Q: The target is a Bacillus HTH merR-type domain-containing protein.

Target sequence: MDSYKLTKSDVIKIFNTTKETLRFYEEKGLVQPKVGKNNYRLYGNEDLQRISQIFFCKDMGFSIEEIDLVINKRNIINNMNTRI

Starting binder: MSERLIKLLATFHRLSRDLAKDGDLREVIRFGRDFYRQHMPDYFDRDYWEEVLDILEEIVRARQ

Predicted structure:
Amino acid sequence: MDSYKLTKSDVIKIFNTTKETLRFYEEKGLVQPKVGKNNYRLYGNEDLQRISQIFFCKDMGFSIEEIDLVINKRNIINNMNTRI
Amino acid sequence: MSERLIKLLATFHRLSRDLAKDGDLREVIRFGRDFYRQHMPDYFDRDYWEEVLDILEEIVRARQ
Repeated sequence: MDSYKLTKSDVIKIFNTTKETLRFYEEKGLVQPKVGKNNYRLYGNEDLQRISQIFFCKDMGFSIEEIDLVINKRNIINNMNTRI
Repeated sequence: MSERLIKLLATFHRLSRDLAKDGDLREVIRFGRDFYRQHMPDYFDRDYWEEVLDILEEIVRARQ
């Protein structure tokens, strides 16, 4: 078990982003960090992996709608396999 | 974990962003796949990342 989790400030610094952008991703359900005892957002390894994937797509020029589809890859795979 | 991981993620994000500006998007996807395989810690879900990259390749191919 990791003894350290990252704060929102850490994430903003790593990804060169803003508090508003992270809140937007939370509202869209793309990132769901745990809320700690003092109402701080705590970003674990799974959250960092997801955020990294979001920004990777964003830097490639994908829209938020496209990023949402990629993050829900099982829905995309199911849709691609939809019967004729 | 935090200082090393922070540096690794910041480096990955910077390099992928720079490559995306000047490169073929398929090249950016290859970079992301190779970087994760070589540098990312085992506690990241590699199978999930590989699936995301496969989906991105399909989308990029469909655009062209």

A: Every structure and outcome here is a computed prediction, with no binding measurements behind it.

Q: Binder M1 grazes target D2 and Y4, while L53 in helix 3 rests on target F56. Would swapping to the M1I, L53Y variant improve binding?

A: No, it's predicted to be a lateral change, so the starting design remains our template. I1 reaches target L6, G44 and L48, and Y53 adds a hydrogen bond to target Q53, but losses elsewhere may offset this.

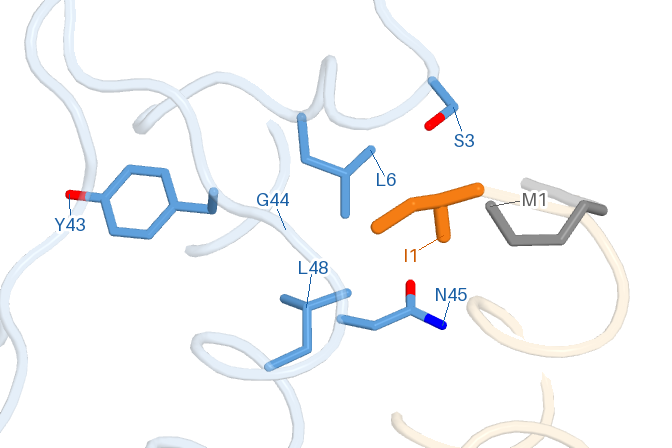
M1I overlaid on the new pose, old side chain gray and new orange, with target L6, G44 and L48 blue. These views use one predicted model apiece and draw its polar contacts as dashes; the text counts only contacts that most of the models share.

Q: In helix 3, E51 forms a salt bridge with target K73, and I59 meets target F62. True or false: E51I with I59V would favor binding.

A: False; predicted binding is essentially unaffected. I51 lies against target R74 and I77, perhaps compensating for the bridge, and V59 still reaches target F62.

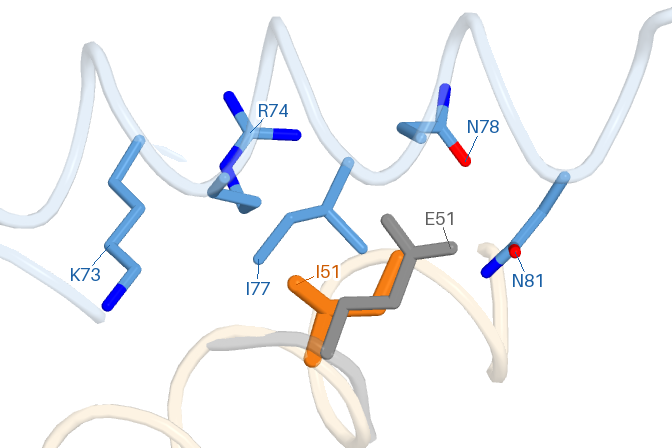
E51I with target K73, R74 and I77.

Q: L9 in helix 1 skims target F15, G32 in helix 2 skims target F56, and L56 nestles among target F56, C57, F62 and V70. Is the L9F, G32I, L56V variant predicted to bind better?

A: No, predicted far worse, with no reliable pose. Crowding at 9 and 32 or reduced packing at 56 could be responsible.

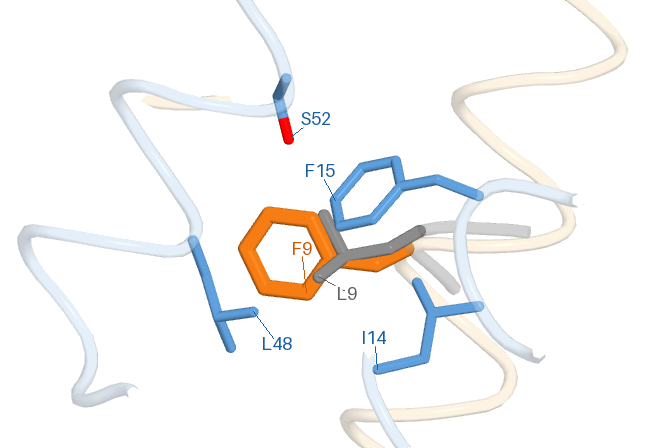
L9F with target I14, F15 and L48.

Q: V28 in helix 2 contacts target F56 and M60. In a binder loop, D45's backbone bonds to target Q49, and Y48 meets target Q53, I71 and K73. Would V28T, D45N and Y48N make binding worse or better?

A: Better, by prediction, and this becomes the template. N48 hydrogen-bonds to target Q49 and Q53, while T28 and N45 keep the old contacts. A small amide may suit those glutamines, though no mutation is isolated.

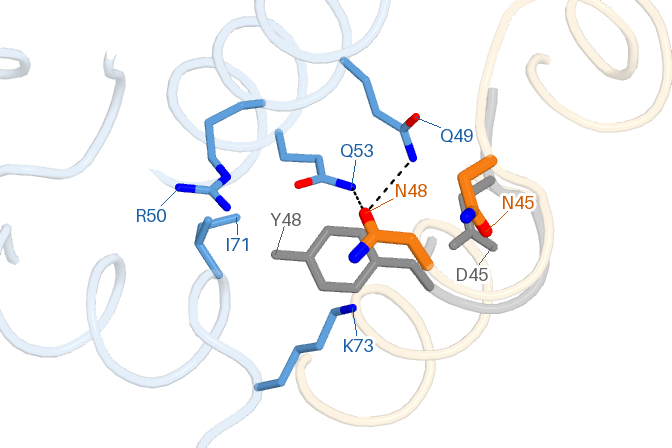
Y48N and D45N with target Q49 and Q53.

Q: R17 in helix 1 touches target D59, L53 touches target F56, and A62 has no steady partner. Assess whether R17K, L53I and A62L damage binding.

A: They don't; modelled binding is stable, and the template stays. K17 and I53 preserve both chemistry and partners, while L62 only brushes target M80.

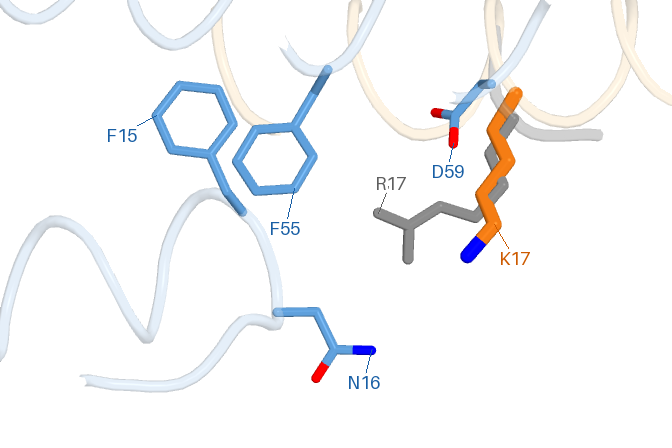
R17K with target F55 and D59.

Q: Binder M1 now lacks steady contacts. In helix 1, A10 grazes target I14 and H13 bonds to target F15's backbone. Would swapping to M1P, A10K and H13K improve the template?

A: Yes, a predicted improvement, and it is carried forward. The pose shifts: P1 settles against target L6, G44, N45 and L48, K10 against target I14, and K13 against target F15 and F55. Proline's ring and the lysines' long carbon chains plausibly cover nonpolar surface.

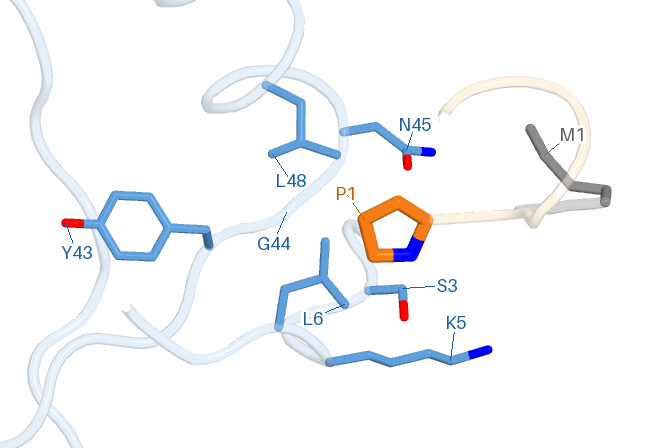
M1P overlaid on the new pose, with target L6, G44, N45 and L48.

Q: P1 occupies that patch, F12 in helix 1 meets target F56, and W49 in helix 3 meets target Q53 and F56. True or false: P1E, F12L and W49F would favor binding.

A: False; they are expected to disfavor it strongly. E1 leaves the patch, and neither L12 nor F49 holds target F56, suggesting a costly loss of hydrophobic packing.

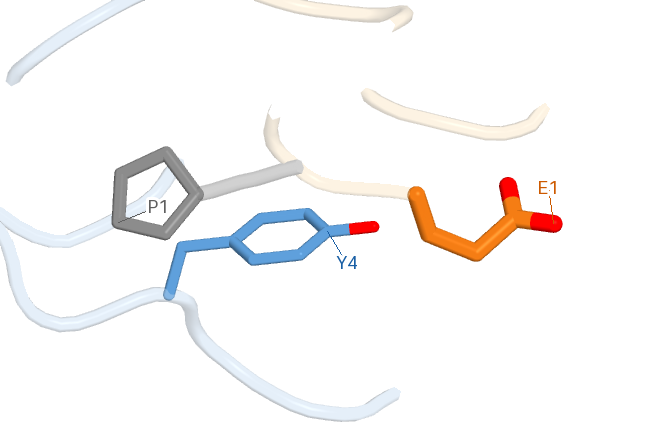
P1E overlaid on the new pose, with target Y4.

Q: Binder F12 and I59 lean on target F56 and F62, respectively. Is the F12M, I59M variant predicted to bind better?

A: No, predicted worse. Both partners remain, and M59 adds target E66 and V70. Losing the aromatic ring, or binder E51's salt bridge to target R74, may outweigh that.

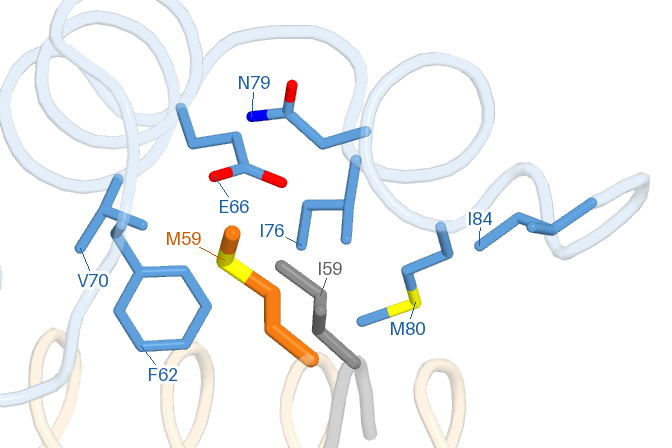
I59M with target F62, E66 and V70.

Q: Along helix 3, V52 contacts target V70 and R74, L53 target F56, and R63 target F62 and E66. Would V52A, L53F and R63Q make binding worse or better?

A: Neither, as modelled. F53 keeps its partner, while A52 and Q63 retain only faint contacts. A new salt bridge from binder K13 to target D59 may compensate.

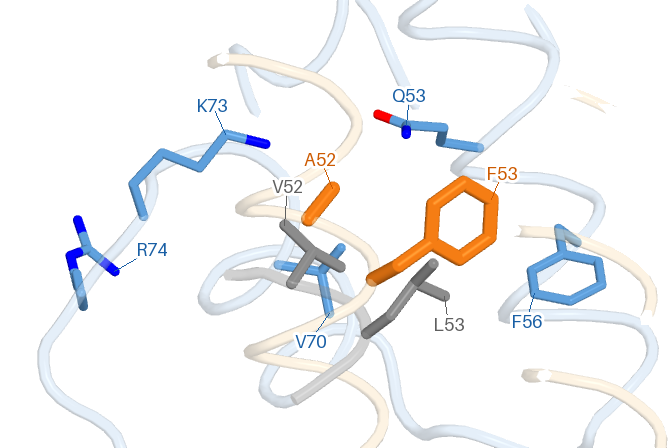
V52A and L53F with target F56, V70 and R74.

Q: Binder P1 sits in the patch around target L6, and R17 against target D59. Assess whether P1L and R17H damage binding.

A: They do; predicted binding suffers. H17 hydrogen-bonds to target D59, but L1 finds no steady partner, which may be the cost.

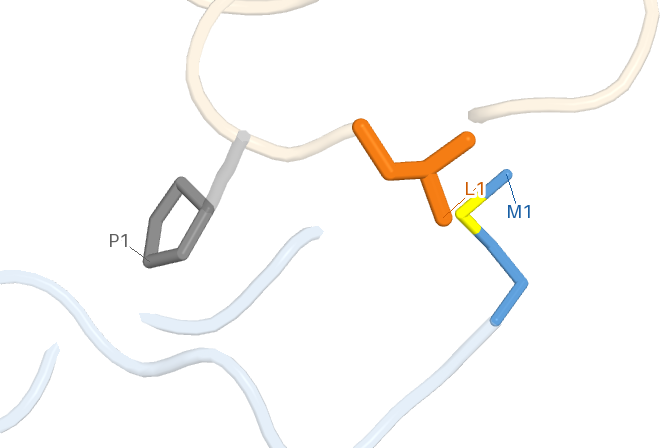
P1L overlaid on the new pose, with target M1.

Q: In helix 1, L5 touches target N45, and L9 target F15 and L48. Would swapping to L5M and L9T improve the template?

A: Yes, a computed improvement, making this the template. M5 makes only glancing contacts and T9 keeps target F15, while binder Y36 and N48 gain hydrogen bonds to target Q49 and Q53, respectively. The smaller threonine might let them settle closer.

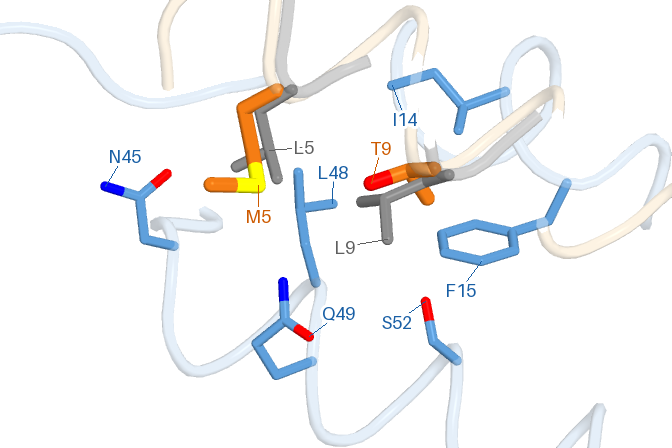
L9T and L5M with target F15, N45 and L48.

Q: Binder F12 meets target F56, loop residue Y43 meets target Q49, and R46 has no steady partner. True or false: F12L, Y43Q and R46K would favor binding.

A: False; predicted binding falls sharply. L12 loses target F56, Q43 hardly reaches the target, and K46 stays free. Removing two aromatic contacts is the likely cause.

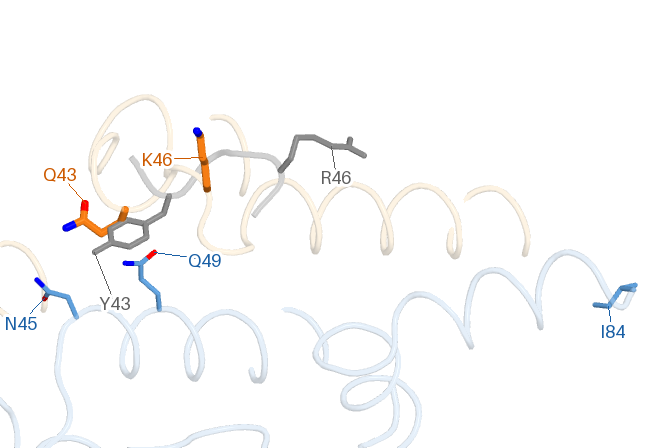
Y43Q and R46K with target N45 and Q49.

Q: Binder R17 touches target D59, and N48 hydrogen-bonds to target Q53. Is the R17Q, N48L variant predicted to bind better?

A: No, predicted worse. Q17 keeps its partner, but leucine cannot make the side-chain hydrogen bond, and binder P1 loses much of its patch. Either loss could matter.

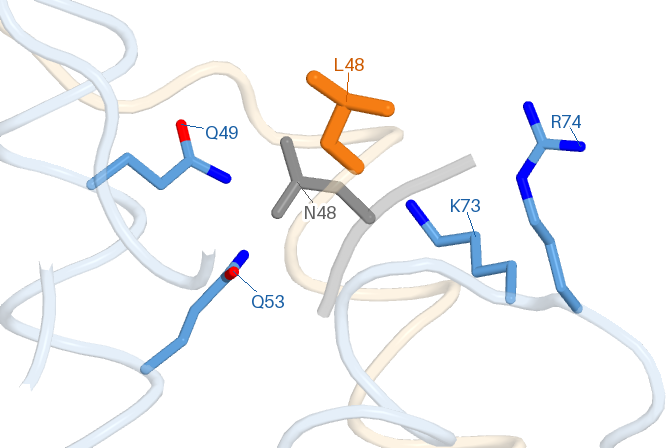
N48L with target Q49 and Q53.

Q: T9 and S16 in helix 1 contact target F15 and F56, respectively, and I55 in helix 3 contacts target V70. Would T9Y, S16L and I55D make binding worse or better?

A: Far worse in the prediction, which yields no dependable pose. Bulk at 9 and 16 may clash, and aspartate would suit a nonpolar neighbor poorly.

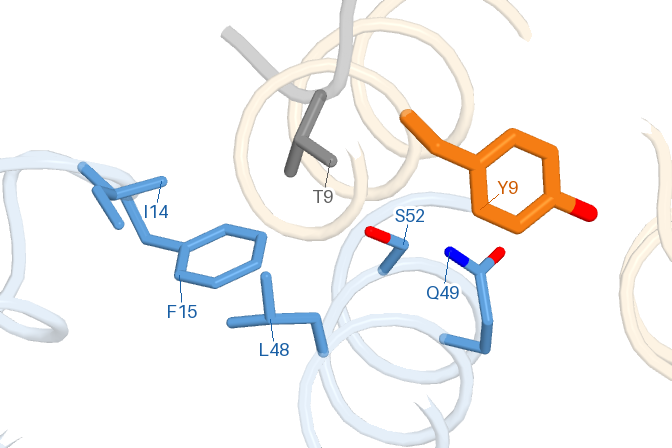
T9Y overlaid on the template's pose, with target I14, F15 and L48.

Q: In helix 3, L53 rests on target F56 and V60 grazes target F62. Assess whether L53D and V60M damage binding.

A: They do; modelled binding suffers badly, and the pose is uncertain. Variants with tyrosine, isoleucine or phenylalanine at 53 hold up, so burying a charge is the likelier culprit, though M60 may contribute.

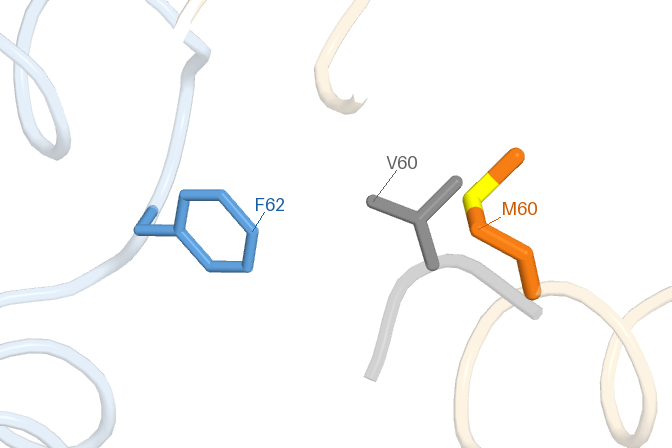
V60M overlaid on the template's pose, with target F62.

Q: Binder R17 meets target D59, and I55 target V70. Would swapping to R17K and I55L improve the template?

A: No, a lateral change is predicted. Both conservative replacements keep their partners, and L55 adds target R74 and I77 without evident benefit.

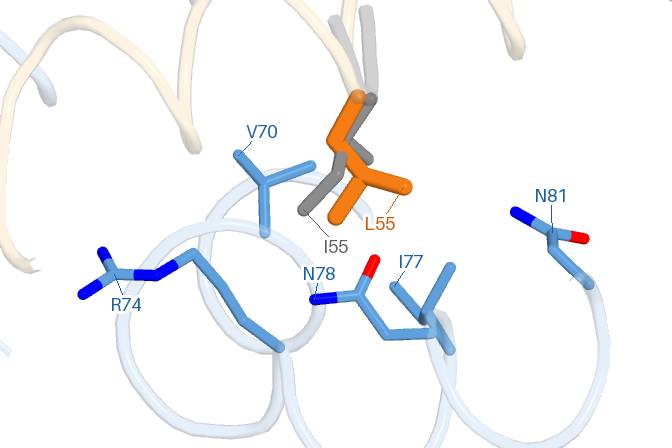
I55L with target V70, R74 and I77.

Q: A20 in helix 1 touches target D59 and M60, loop residue M40 brushes target Q49, and V52 meets target Q53 and R74. True or false: A20N, M40Q and V52Y would favor binding.

A: False; they are expected to disfavor it. N20 and Y52 bond to the target's backbone, and Q40 has no steady contact. The pose shifts, perhaps to accommodate tyrosine, and binder P1 loses target G44, N45 and L48.

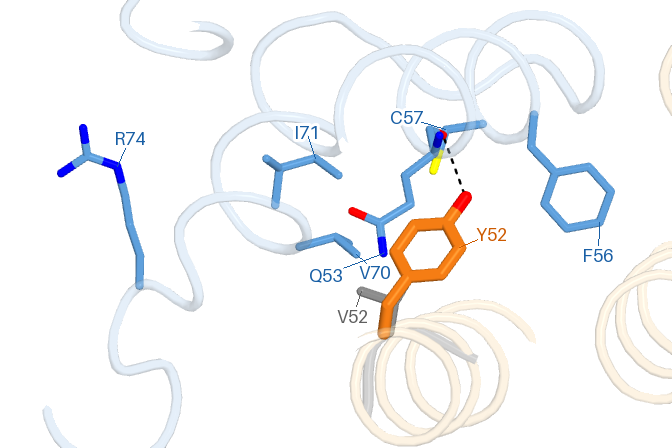
V52Y with target Q53, F56, C57 and V70.

Q: Binder K13 lies on target F15 and F55 and pairs with target D59, R46 is free, and N48 bonds to target Q53. Is the K13M, R46H, N48L variant predicted to bind better?

A: No, predicted worse. M13 keeps the aromatic partners without the salt bridge, H46 stays free, and L48 loses the hydrogen bond. The missing polar contacts probably matter, although binder R17 now pairs with target D59.

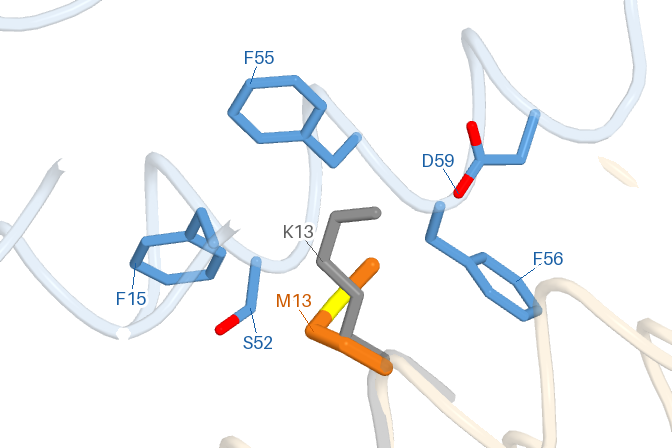
K13M with target F15, F55 and D59.

Q: Binder F12 rests on target F56, and R17 on target D59. Would F12W and R17N make binding worse or better?

A: Far worse, as computed. Both partners remain, N17 adds a hydrogen bond, and binder Y36 loses its packing against target Q49. These contacts don't explain so large a drop.

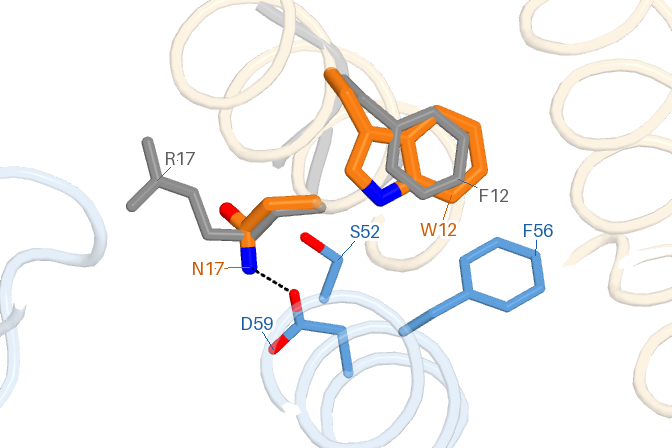
F12W and R17N with target S52, F56 and D59.

Q: Which design comes out best overall?

A: The one carrying M1P, L5M, L9T, A10K, H13K, V28T, D45N and Y48N, predicted to bind far better than the start.

Final binder: PSERMIKLTKTFKRLSRDLAKDGDLRETIRFGRDFYRQHMPDYFNRDNWEEVLDILEEIVRARQ

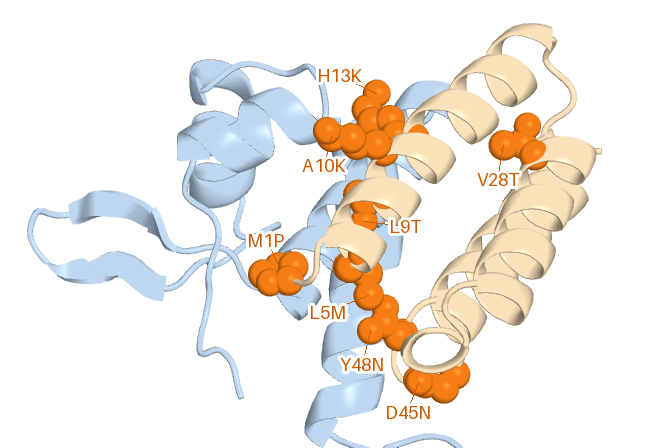
The final complex, target pale blue and binder pale orange, with mutated side chains as orange spheres.

Q: What does this target want from a binder?

A: The predictions favor hydrophobic cover for target F56, M60, F62 and V70, supplied by binder F12, L25, I29, W49, L53, I55, L56 and I59. Position 53 accepts several large hydrophobic side chains, whereas every variant replacing F12 fares worse, always alongside other mutations.

Around that core, they favor proline at 1 by target L6 and L48, a small residue at 9 by target F15, lysines at 10 and 13 by target I14 and D59, and hydrogen bonds from Y36 and N48 to target Q49 and Q53. Arginine or lysine suits 17.

The combined mutations argue against aromatic bulk at 9, aspartate at 53 or 55, and leucine at 48. Extra contacts alone don't ensure better predicted binding, especially when established ones are lost.